# Substitutions in a nanobody against a putative transcriptional regulator

An aspartate on a helix, followed directly by two phenylalanines, marks a site on a putative transcriptional regulator from Bacillota. Around it, glutamates and lysines mix with nonpolar side chains.

Target sequence: MSFSKRLKQLRKEHQLTQEELAQKISKNRSTIAGYETERKEPDHETLILLADFFEVPLDYLLGRTDIRNIQKQTLKEKYPEIHDVEEAMKIILSQPGLMLKGELLTDESKIILANAIQMGLRTAEEISKKKNKRNNI

Starting nanobody sequence: QVQLVESGGGLVQPGGRLRLSCAASGFKYEPSRMQWYRQSPGTERELVAAIYNIKDRTDYGDSVKGRFTISRDNAKTTVYLEMNSLKPEDTATYYCSANYLGLEYWGRGTQVTVSS

Computed backbone of the complex, before any changes:
Amino acid sequence: MSFSKRLKQLRKEHQLTQEELAQKISKNRSTIAGYETERKEPDHETLILLADFFEVPLDYLLGRTDIRNIQKQTLKEKYPEIHDVEEAMKIILSQPGLMLKGELLTDESKIILANAIQMGLRTAEEISKKKNKRNNI
Amino acid sequence: QVQLVESGGGLVQPGGRLRLSCAASGFKYEPSRMQWYRQSPGTERELVAAIYNIKDRTDYGDSVKGRFTISRDNAKTTVYLEMNSLKPEDTATYYCSANYLGLEYWGRGTQVTVSS
């Protein structure tokens, strides 16, 4: 799914017009219309602003995954086995007393770090897929 | 520079009322969420109330539902916490927080003490 389709889906899910969404993120309605029709591409700051506004991961907003609520994953329910790097990182970051360079991480810092790591892991996967595709061509 | 400044804390009797204010400055865009947390010594910080940029959505902690109300001014630069029917267990440092451009910002806190 593309960013343009995902943006439209999220906007309609929250019963917002293009004008209402534009006002919420300090943009013009025509800018939102341009995003939804692929005539305009948002900058990095606007992507973060939209992801924050809709309370979704950036990868979900970009349409690279259908997983939209990271905080509801198995991290809270059970952890019998860990076979995936993304899942493992979430479990590790939920541990009490987690440290970075000898300093104890606050819950706020853990949340920021978890989001950054998740973005980085997905970016690394995309780079690996593109690299393998380029090498096969 | 982003700043959050709390005010309105103080000493109040059980059953009393207080209104906390959080003045926000330095935001280019409206924060996606603003909230109040509280913390008593020896306890974990707990969510009291949150207000979202997306349509009229608010959330409350179970212990304050029906007694506390979060709101914000028309300019969206000040968030309020109206506290009614205050109890001794509401005694805590209250922190304003904002989620903005992928980061979470915090104020310095304001003390609320509920005591006879």

All structures and binding effects described here are computed, and none is measured. Residues are numbered sequentially along each chain, not by an antibody scheme. The starting nanobody, which has no reliably predicted pose on the target, is the first running best.

1. Glu30Pro + Gly102Gln is expected to enhance affinity and becomes the running best. The binder now has a defined pose, with Pro30 in CDR1 resting against target Ile25. In CDR3, Gln102 lies against target Ile48 and Asp52, and hydrogen-bonds through its backbone to Asp52. It also bonds to the backbone of target Val56. Either substitution could drive the gain.

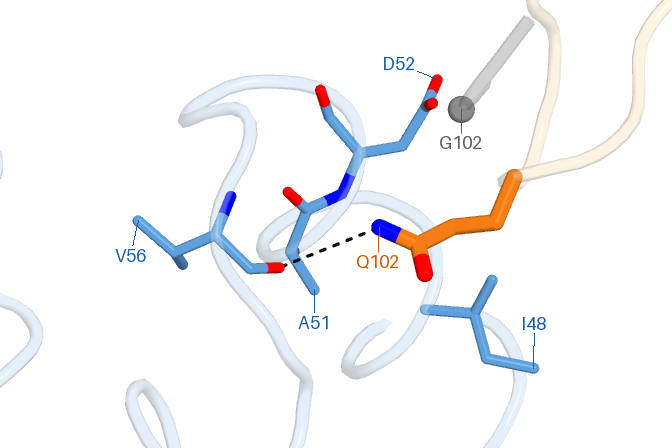
Gly102Gln, with the old residue in gray, the new side chain in orange and target Ile48, Ala51, Asp52 and Val56 in blue. Only one of the repeated predictions is pictured each time, with dashes for its possible hydrogen bonds; the discussion ignores those that don't recur across predictions.

2. Asn99Arg + Tyr100Pro is expected to reduce affinity greatly, so the running best stands. Both original CDR3 residues only graze target Asp52, yet the mutant has no dependable pose. Such light contacts do not explain the loss, though proline may distort the loop.

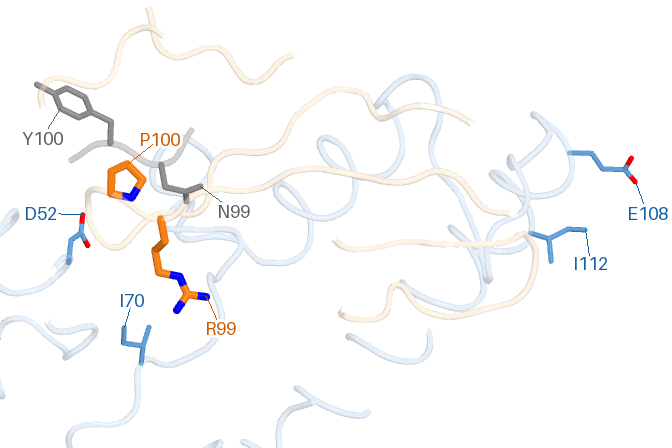
Asn99Arg + Tyr100Pro, with target Asp52, Ile70, Glu108 and Ile112.

3. For Arg33Ala + Asn53Val, a large drop in affinity is predicted, and the pair is discarded. Arg33 in CDR1 forms a salt bridge with target Glu55, while Asn53 in CDR2 hydrogen-bonds with target Lys24 and touches target Phe53. The mutant cannot be placed reliably, perhaps because small nonpolar side chains cannot replace the polar interactions.

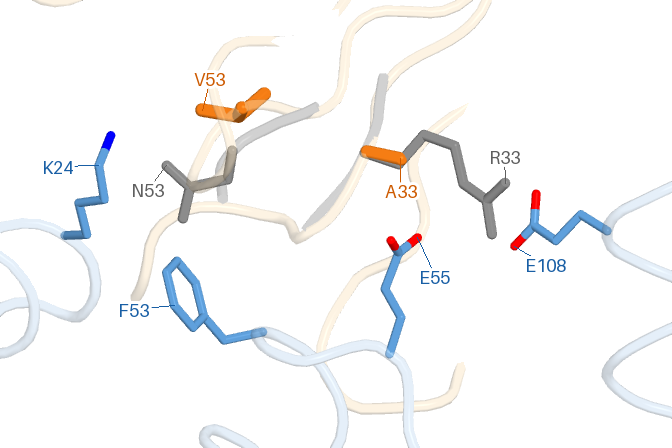
Arg33Ala + Asn53Val laid onto the earlier pose, with target Lys24, Phe53, Glu55 and Glu108.

4. Pro30Asp + Ser32Leu is expected to reduce affinity sharply and is not kept. In the running best, these CDR1 positions supply proline's contact with target Ile25 and serine's hydrogen bond to target Asp52. No clear pose remains. A charge beside isoleucine and the loss of serine's hydroxyl are both plausible causes.

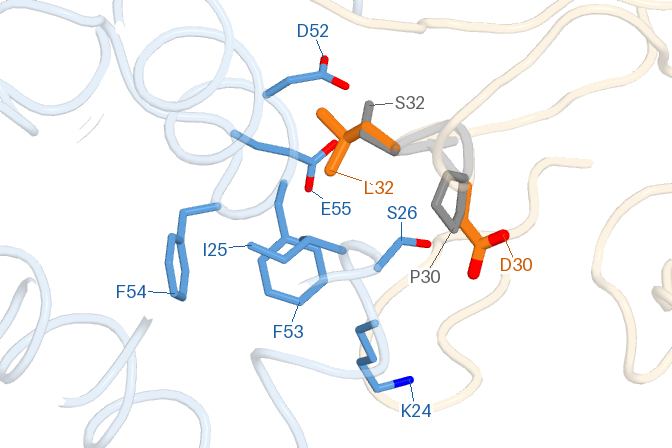
Pro30Asp + Ser32Leu laid onto the earlier pose, with target residues including Ile25 and Asp52.

5. With Tyr29Leu + Tyr100Asp, predicted affinity falls steeply, leaving the running best unchanged. Tyr29 in CDR1 lies against target Lys27, Glu45 and Leu49 and hydrogen-bonds to Glu45, whereas binder Tyr100 only brushes target Asp52. The mutant's placement is uncertain. Leucine cannot make tyrosine's hydrogen bond, and aspartate may be repelled by the acidic helix.

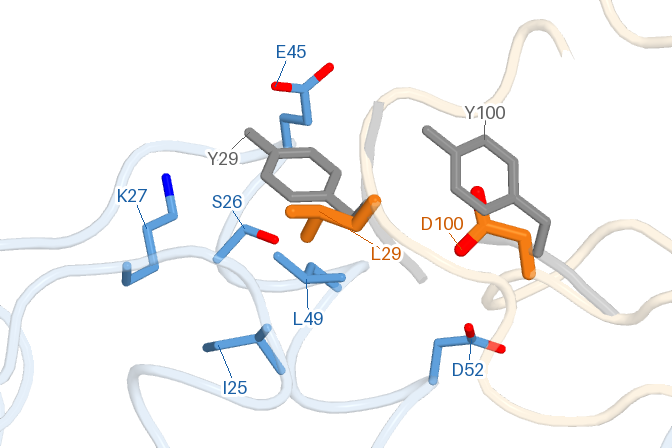
Tyr29Leu + Tyr100Asp laid onto the earlier pose, with target Lys27, Glu45, Leu49 and Asp52.

6. Lys55Asp + Leu101Met is expected to enhance affinity, and both substitutions are carried forward. Position 55 in CDR2 has no lasting target contact before or after. Met101 in CDR3 keeps leucine's contacts with target Ile48 and Leu49 and its backbone hydrogen bond to Asp52, and also reaches target Glu45. The pose shifts, and binder Ser32 gains backbone-mediated hydrogen bonds with target Asp52. Methionine's longer, flexible chain may fit the helix better, but its effect is not isolated.

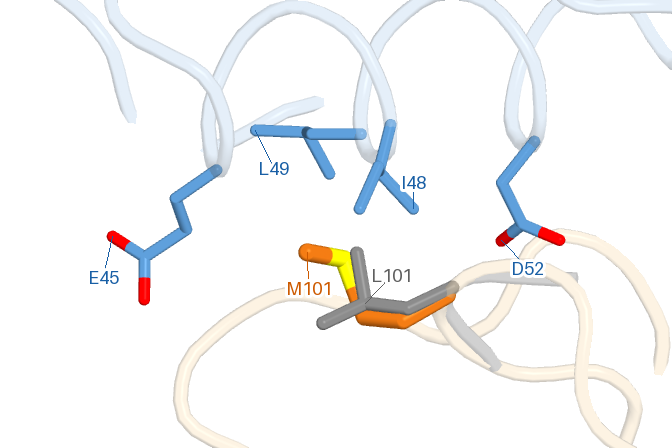
Leu101Met, with the old binder laid onto the new pose beside target Glu45, Ile48, Leu49 and Asp52.

7. Ile54Trp + Gln102Arg is predicted to bind far more weakly and is set aside. Ile54 in CDR2 nestles against target His14, Phe53 and Phe54. Binder Gln102 currently touches target Ile48, Ala51 and Asp52 and hydrogen-bonds to the Ala51 backbone. The mutant has no settled pose, possibly because the larger side chains crowd these surfaces.

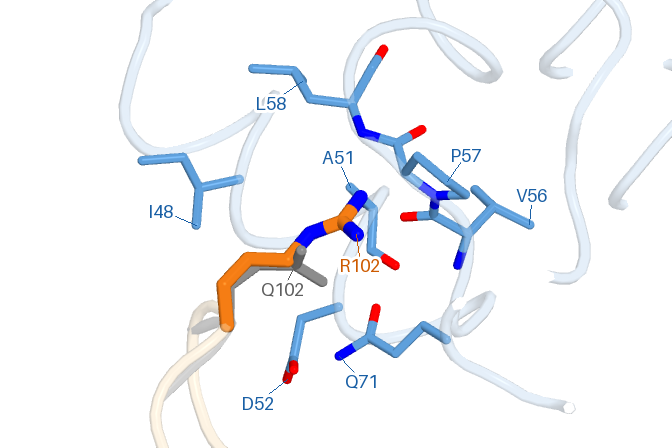
Gln102Arg laid onto the earlier pose, with target Ile48, Ala51, Asp52 and Val56.

8. Arg33Thr + Asn99Asp is expected to reduce affinity, so neither substitution stays. Binder Thr33 hardly reaches target Glu55, arginine's salt-bridge partner, while Asp99 grazes target Asp52 as asparagine does. The pose shifts, costing binder Ser32 its backbone hydrogen bond to Asp52 and binder Gln102 its contact with target Ala51. A more negative binder probably suits this acidic patch less well.

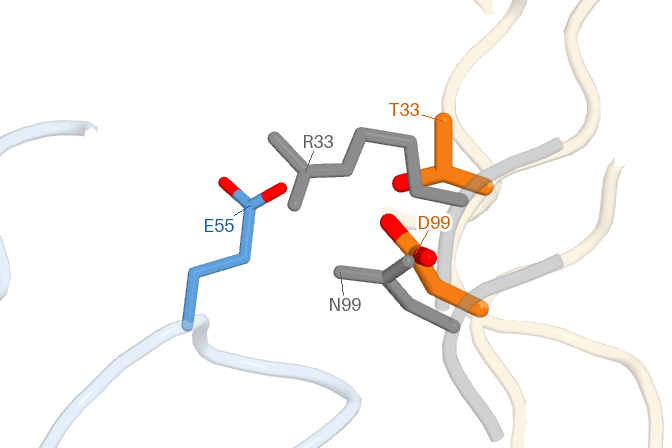
Arg33Thr + Asn99Asp, with target Glu55.

9. Ile54Ala + Gln102Glu brings a large expected reduction in affinity and is dropped. No trustworthy pose emerges. Alanine would cover less of target His14, Phe53 and Phe54 than isoleucine does, and glutamate would put a negative charge where glutamine meets target Asp52. Either could be responsible.

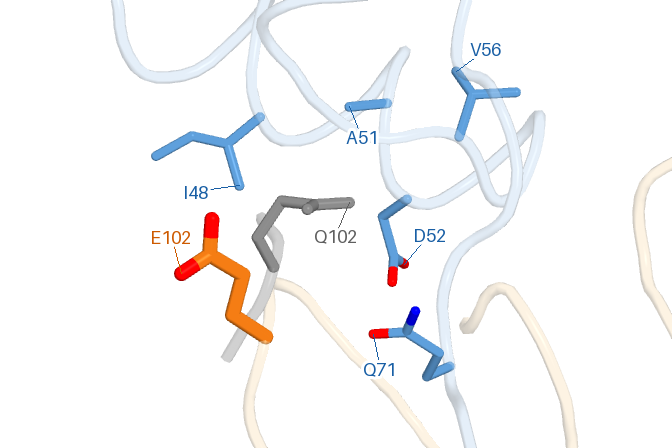
Gln102Glu, with target Ile48, Ala51, Asp52, Val56 and Gln71.

10. Tyr29Phe + Tyr52Glu is expected to reduce affinity greatly, and the running best holds. Binder Tyr29 now hydrogen-bonds to target Lys27 and Glu45, and Tyr52 in CDR2 leans on target Glu55. Phenylalanine keeps the ring but lacks the hydroxyl, while glutamate would face a like charge. Both may contribute to the loss of a defined pose.

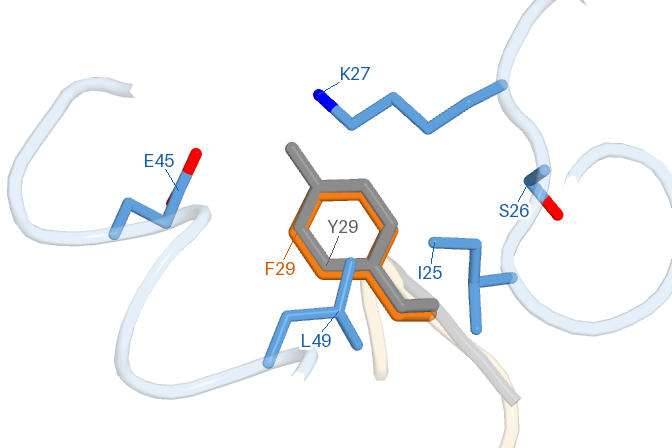
Tyr29Phe, with target Ile25, Ser26, Lys27, Glu45 and Leu49.

11. Ser32Arg is expected to enhance affinity and joins the running best. Serine engages only target Asp52. Arginine keeps a hydrogen bond to that residue's backbone, lies along target Asp52, Phe53 and Glu55, and forms salt bridges with Asp52 and Glu55. As the pose shifts, binder Arg33 loses its bridge to target Glu55, binder Asn53 leaves target Phe53, and binder Gln102 loses its bond to the target's Ala51 backbone. This lone substitution earns the credit, probably because a long cation spanning the acidic residues outweighs those losses.

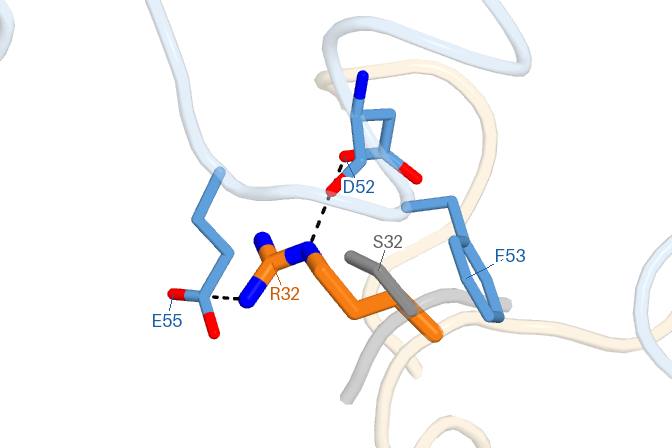
Ser32Arg, with target Asp52, Phe53 and Glu55.

12. With Tyr52Arg + Leu103Arg, predicted affinity rises, making this mutant the running best. In the current pose, neither position 52 in CDR2 nor position 103 in CDR3 touches the target consistently, before or after substitution. Contacts therefore do not explain the gain, although added positive charge might attract the acidic site from a distance.

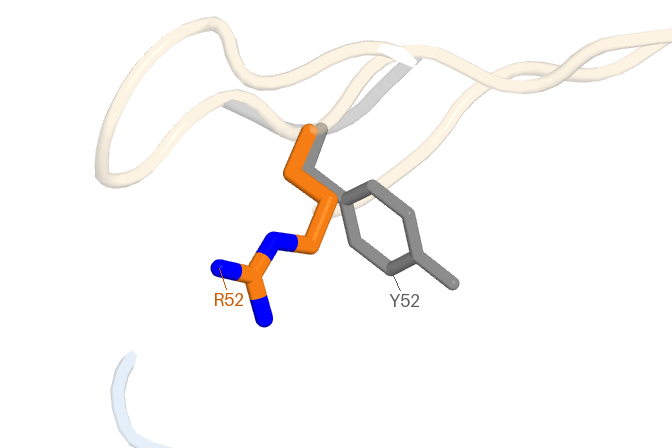
Tyr52Arg, with no target residue close enough to draw.

13. Met34Ile + Asn99Ser is expected to leave affinity about the same and is not adopted. Position 34 in CDR1 makes no persistent target contact with either side chain, and binder Ser99 skims target Asp52 just as asparagine does. These modest changes appear to be tolerated.

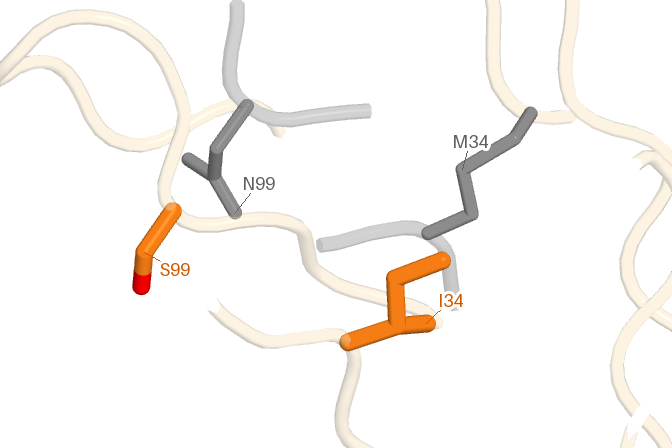
Met34Ile + Asn99Ser, with no target residue close enough to draw.

14. Tyr29Lys is expected to reduce affinity severely, so tyrosine stays. It hydrogen-bonds to target Glu45 and rests against Glu45 and Leu49, and the mutant has no convincing pose. Lysine could in principle pair with the glutamate, so the result suggests that charge cannot replace the hydroxyl-bearing ring.

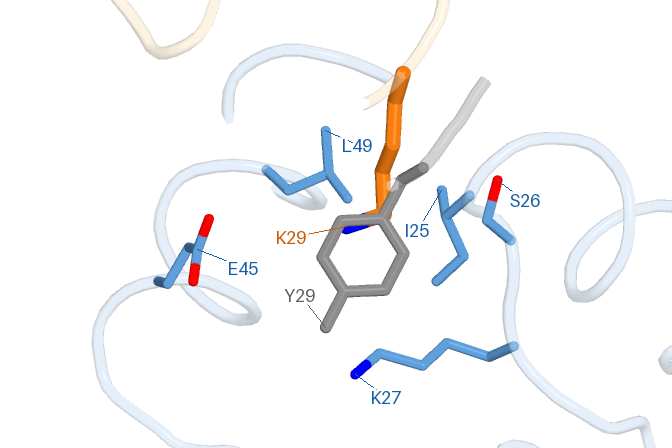
Tyr29Lys, with target Ile25, Ser26, Lys27, Glu45 and Leu49.

15. For Arg32Leu + Gln102Phe, modelled affinity is far lower, and the running best is retained. The binder's position becomes unclear. Leucine cannot form arginine's salt bridges with target Asp52 and Glu55, and phenylalanine would set a bulky ring where glutamine meets target Ile48 and Asp52. Nonpolar groups may be poor partners for these carboxylates.

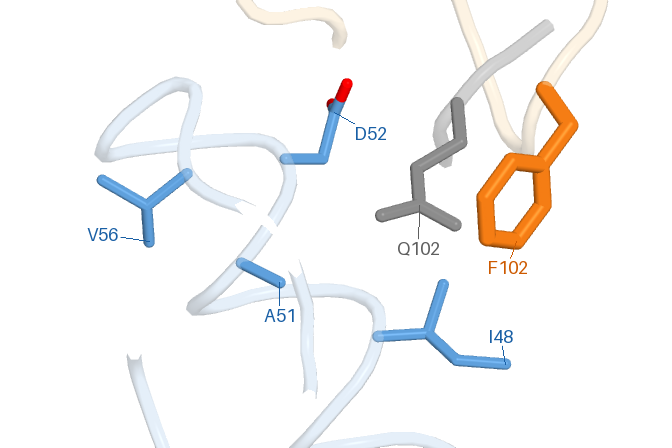
Gln102Phe laid onto the earlier pose, with target Ile48, Ala51, Asp52 and Val56.

16. Tyr29Arg + Tyr100Trp is expected to reduce affinity by a wide margin and is left behind. The mutant lacks a reliable pose. Losing binder Tyr29's fit against target Glu45 and Leu49 is a likely cause, given the lysine result. Tryptophan may also matter, even though binder Tyr100 scarcely meets target Asp52.

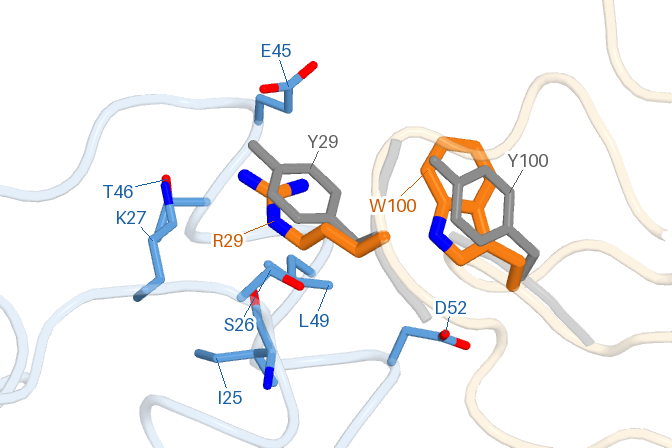
Tyr29Arg + Tyr100Trp laid onto the earlier pose, with target Lys27, Glu45, Leu49 and Asp52.

17. Lys28His + Gln102Lys lowers the expected affinity and is not carried forward. Lys28 in CDR1 forms a salt bridge with target Glu45, whereas histidine makes no lasting contact. Binder Lys102 preserves glutamine's contacts with target Ile48 and Asp52, and also touches target Ala51 and hydrogen-bonds to the Val56 backbone. The lost salt bridge thus seems the likelier cause, though neither substitution is tested alone.

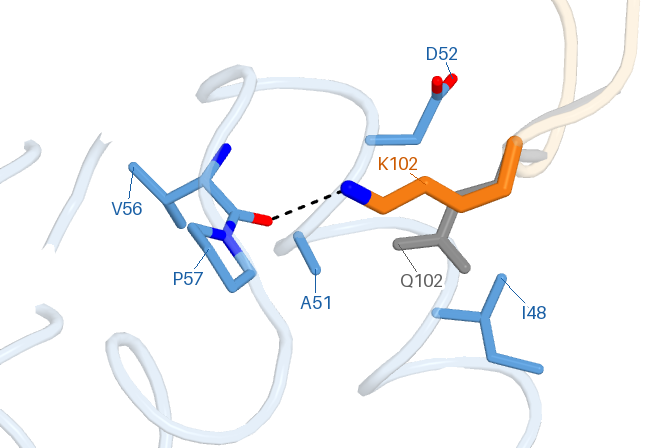
Gln102Lys, with the old binder laid onto the new pose beside target Ile48, Ala51, Asp52 and Val56.

The best design overall is mutant 12, which carries Glu30Pro + Ser32Arg + Tyr52Arg + Lys55Asp + Leu101Met + Gly102Gln + Leu103Arg. It is expected to bind far more strongly than the starting nanobody, and its interface is predicted with confidence.

Final sequence: QVQLVESGGGLVQPGGRLRLSCAASGFKYPPRRMQWYRQSPGTERELVAAIRNIDDRTDYGDSVKGRFTISRDNAKTTVYLEMNSLKPEDTATYYCSANYMQREYWGRGTQVTVSS

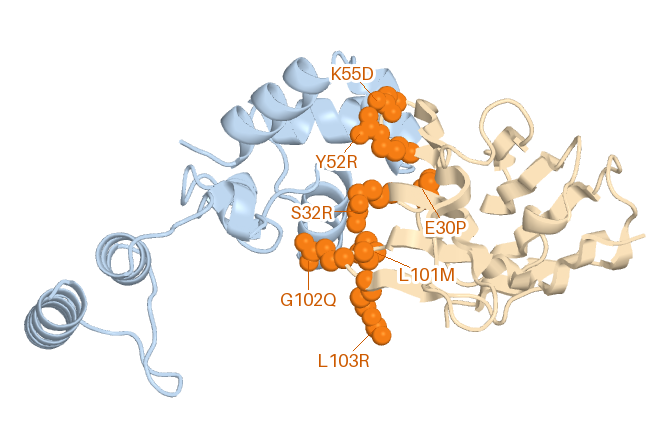
The whole final complex, with the target in pale blue, the binder in pale orange and side chains that differ from the start as orange spheres.

The predictions favor a binder built around target Asp52 and its acidic neighbors. Arginine at binder position 32 bridges target Asp52 and Glu55, while the backbones of binder Met101 and Gln102 hydrogen-bond to Asp52. A flexible nonpolar side chain at 101 covers target Ile48 and Leu49, with a neutral polar one beside it at 102. Target Glu45 is best met by binder Lys28 and Tyr29. Compact nonpolar residues suit the other patches, with binder Pro30 on target Ile25 and binder Ile54 on target His14, Phe53 and Phe54. Binder Asn53 and Asp56 hold target Lys24 through hydrogen bonding and a salt bridge, respectively.

The predictions argue most clearly against replacing binder Tyr29. With less certainty, because the substitutions come in pairs, they also disfavor leucine at binder position 32, a much larger or smaller residue at 54, losing Lys28 or Tyr100, and new acidic side chains facing target Asp52 or Glu55.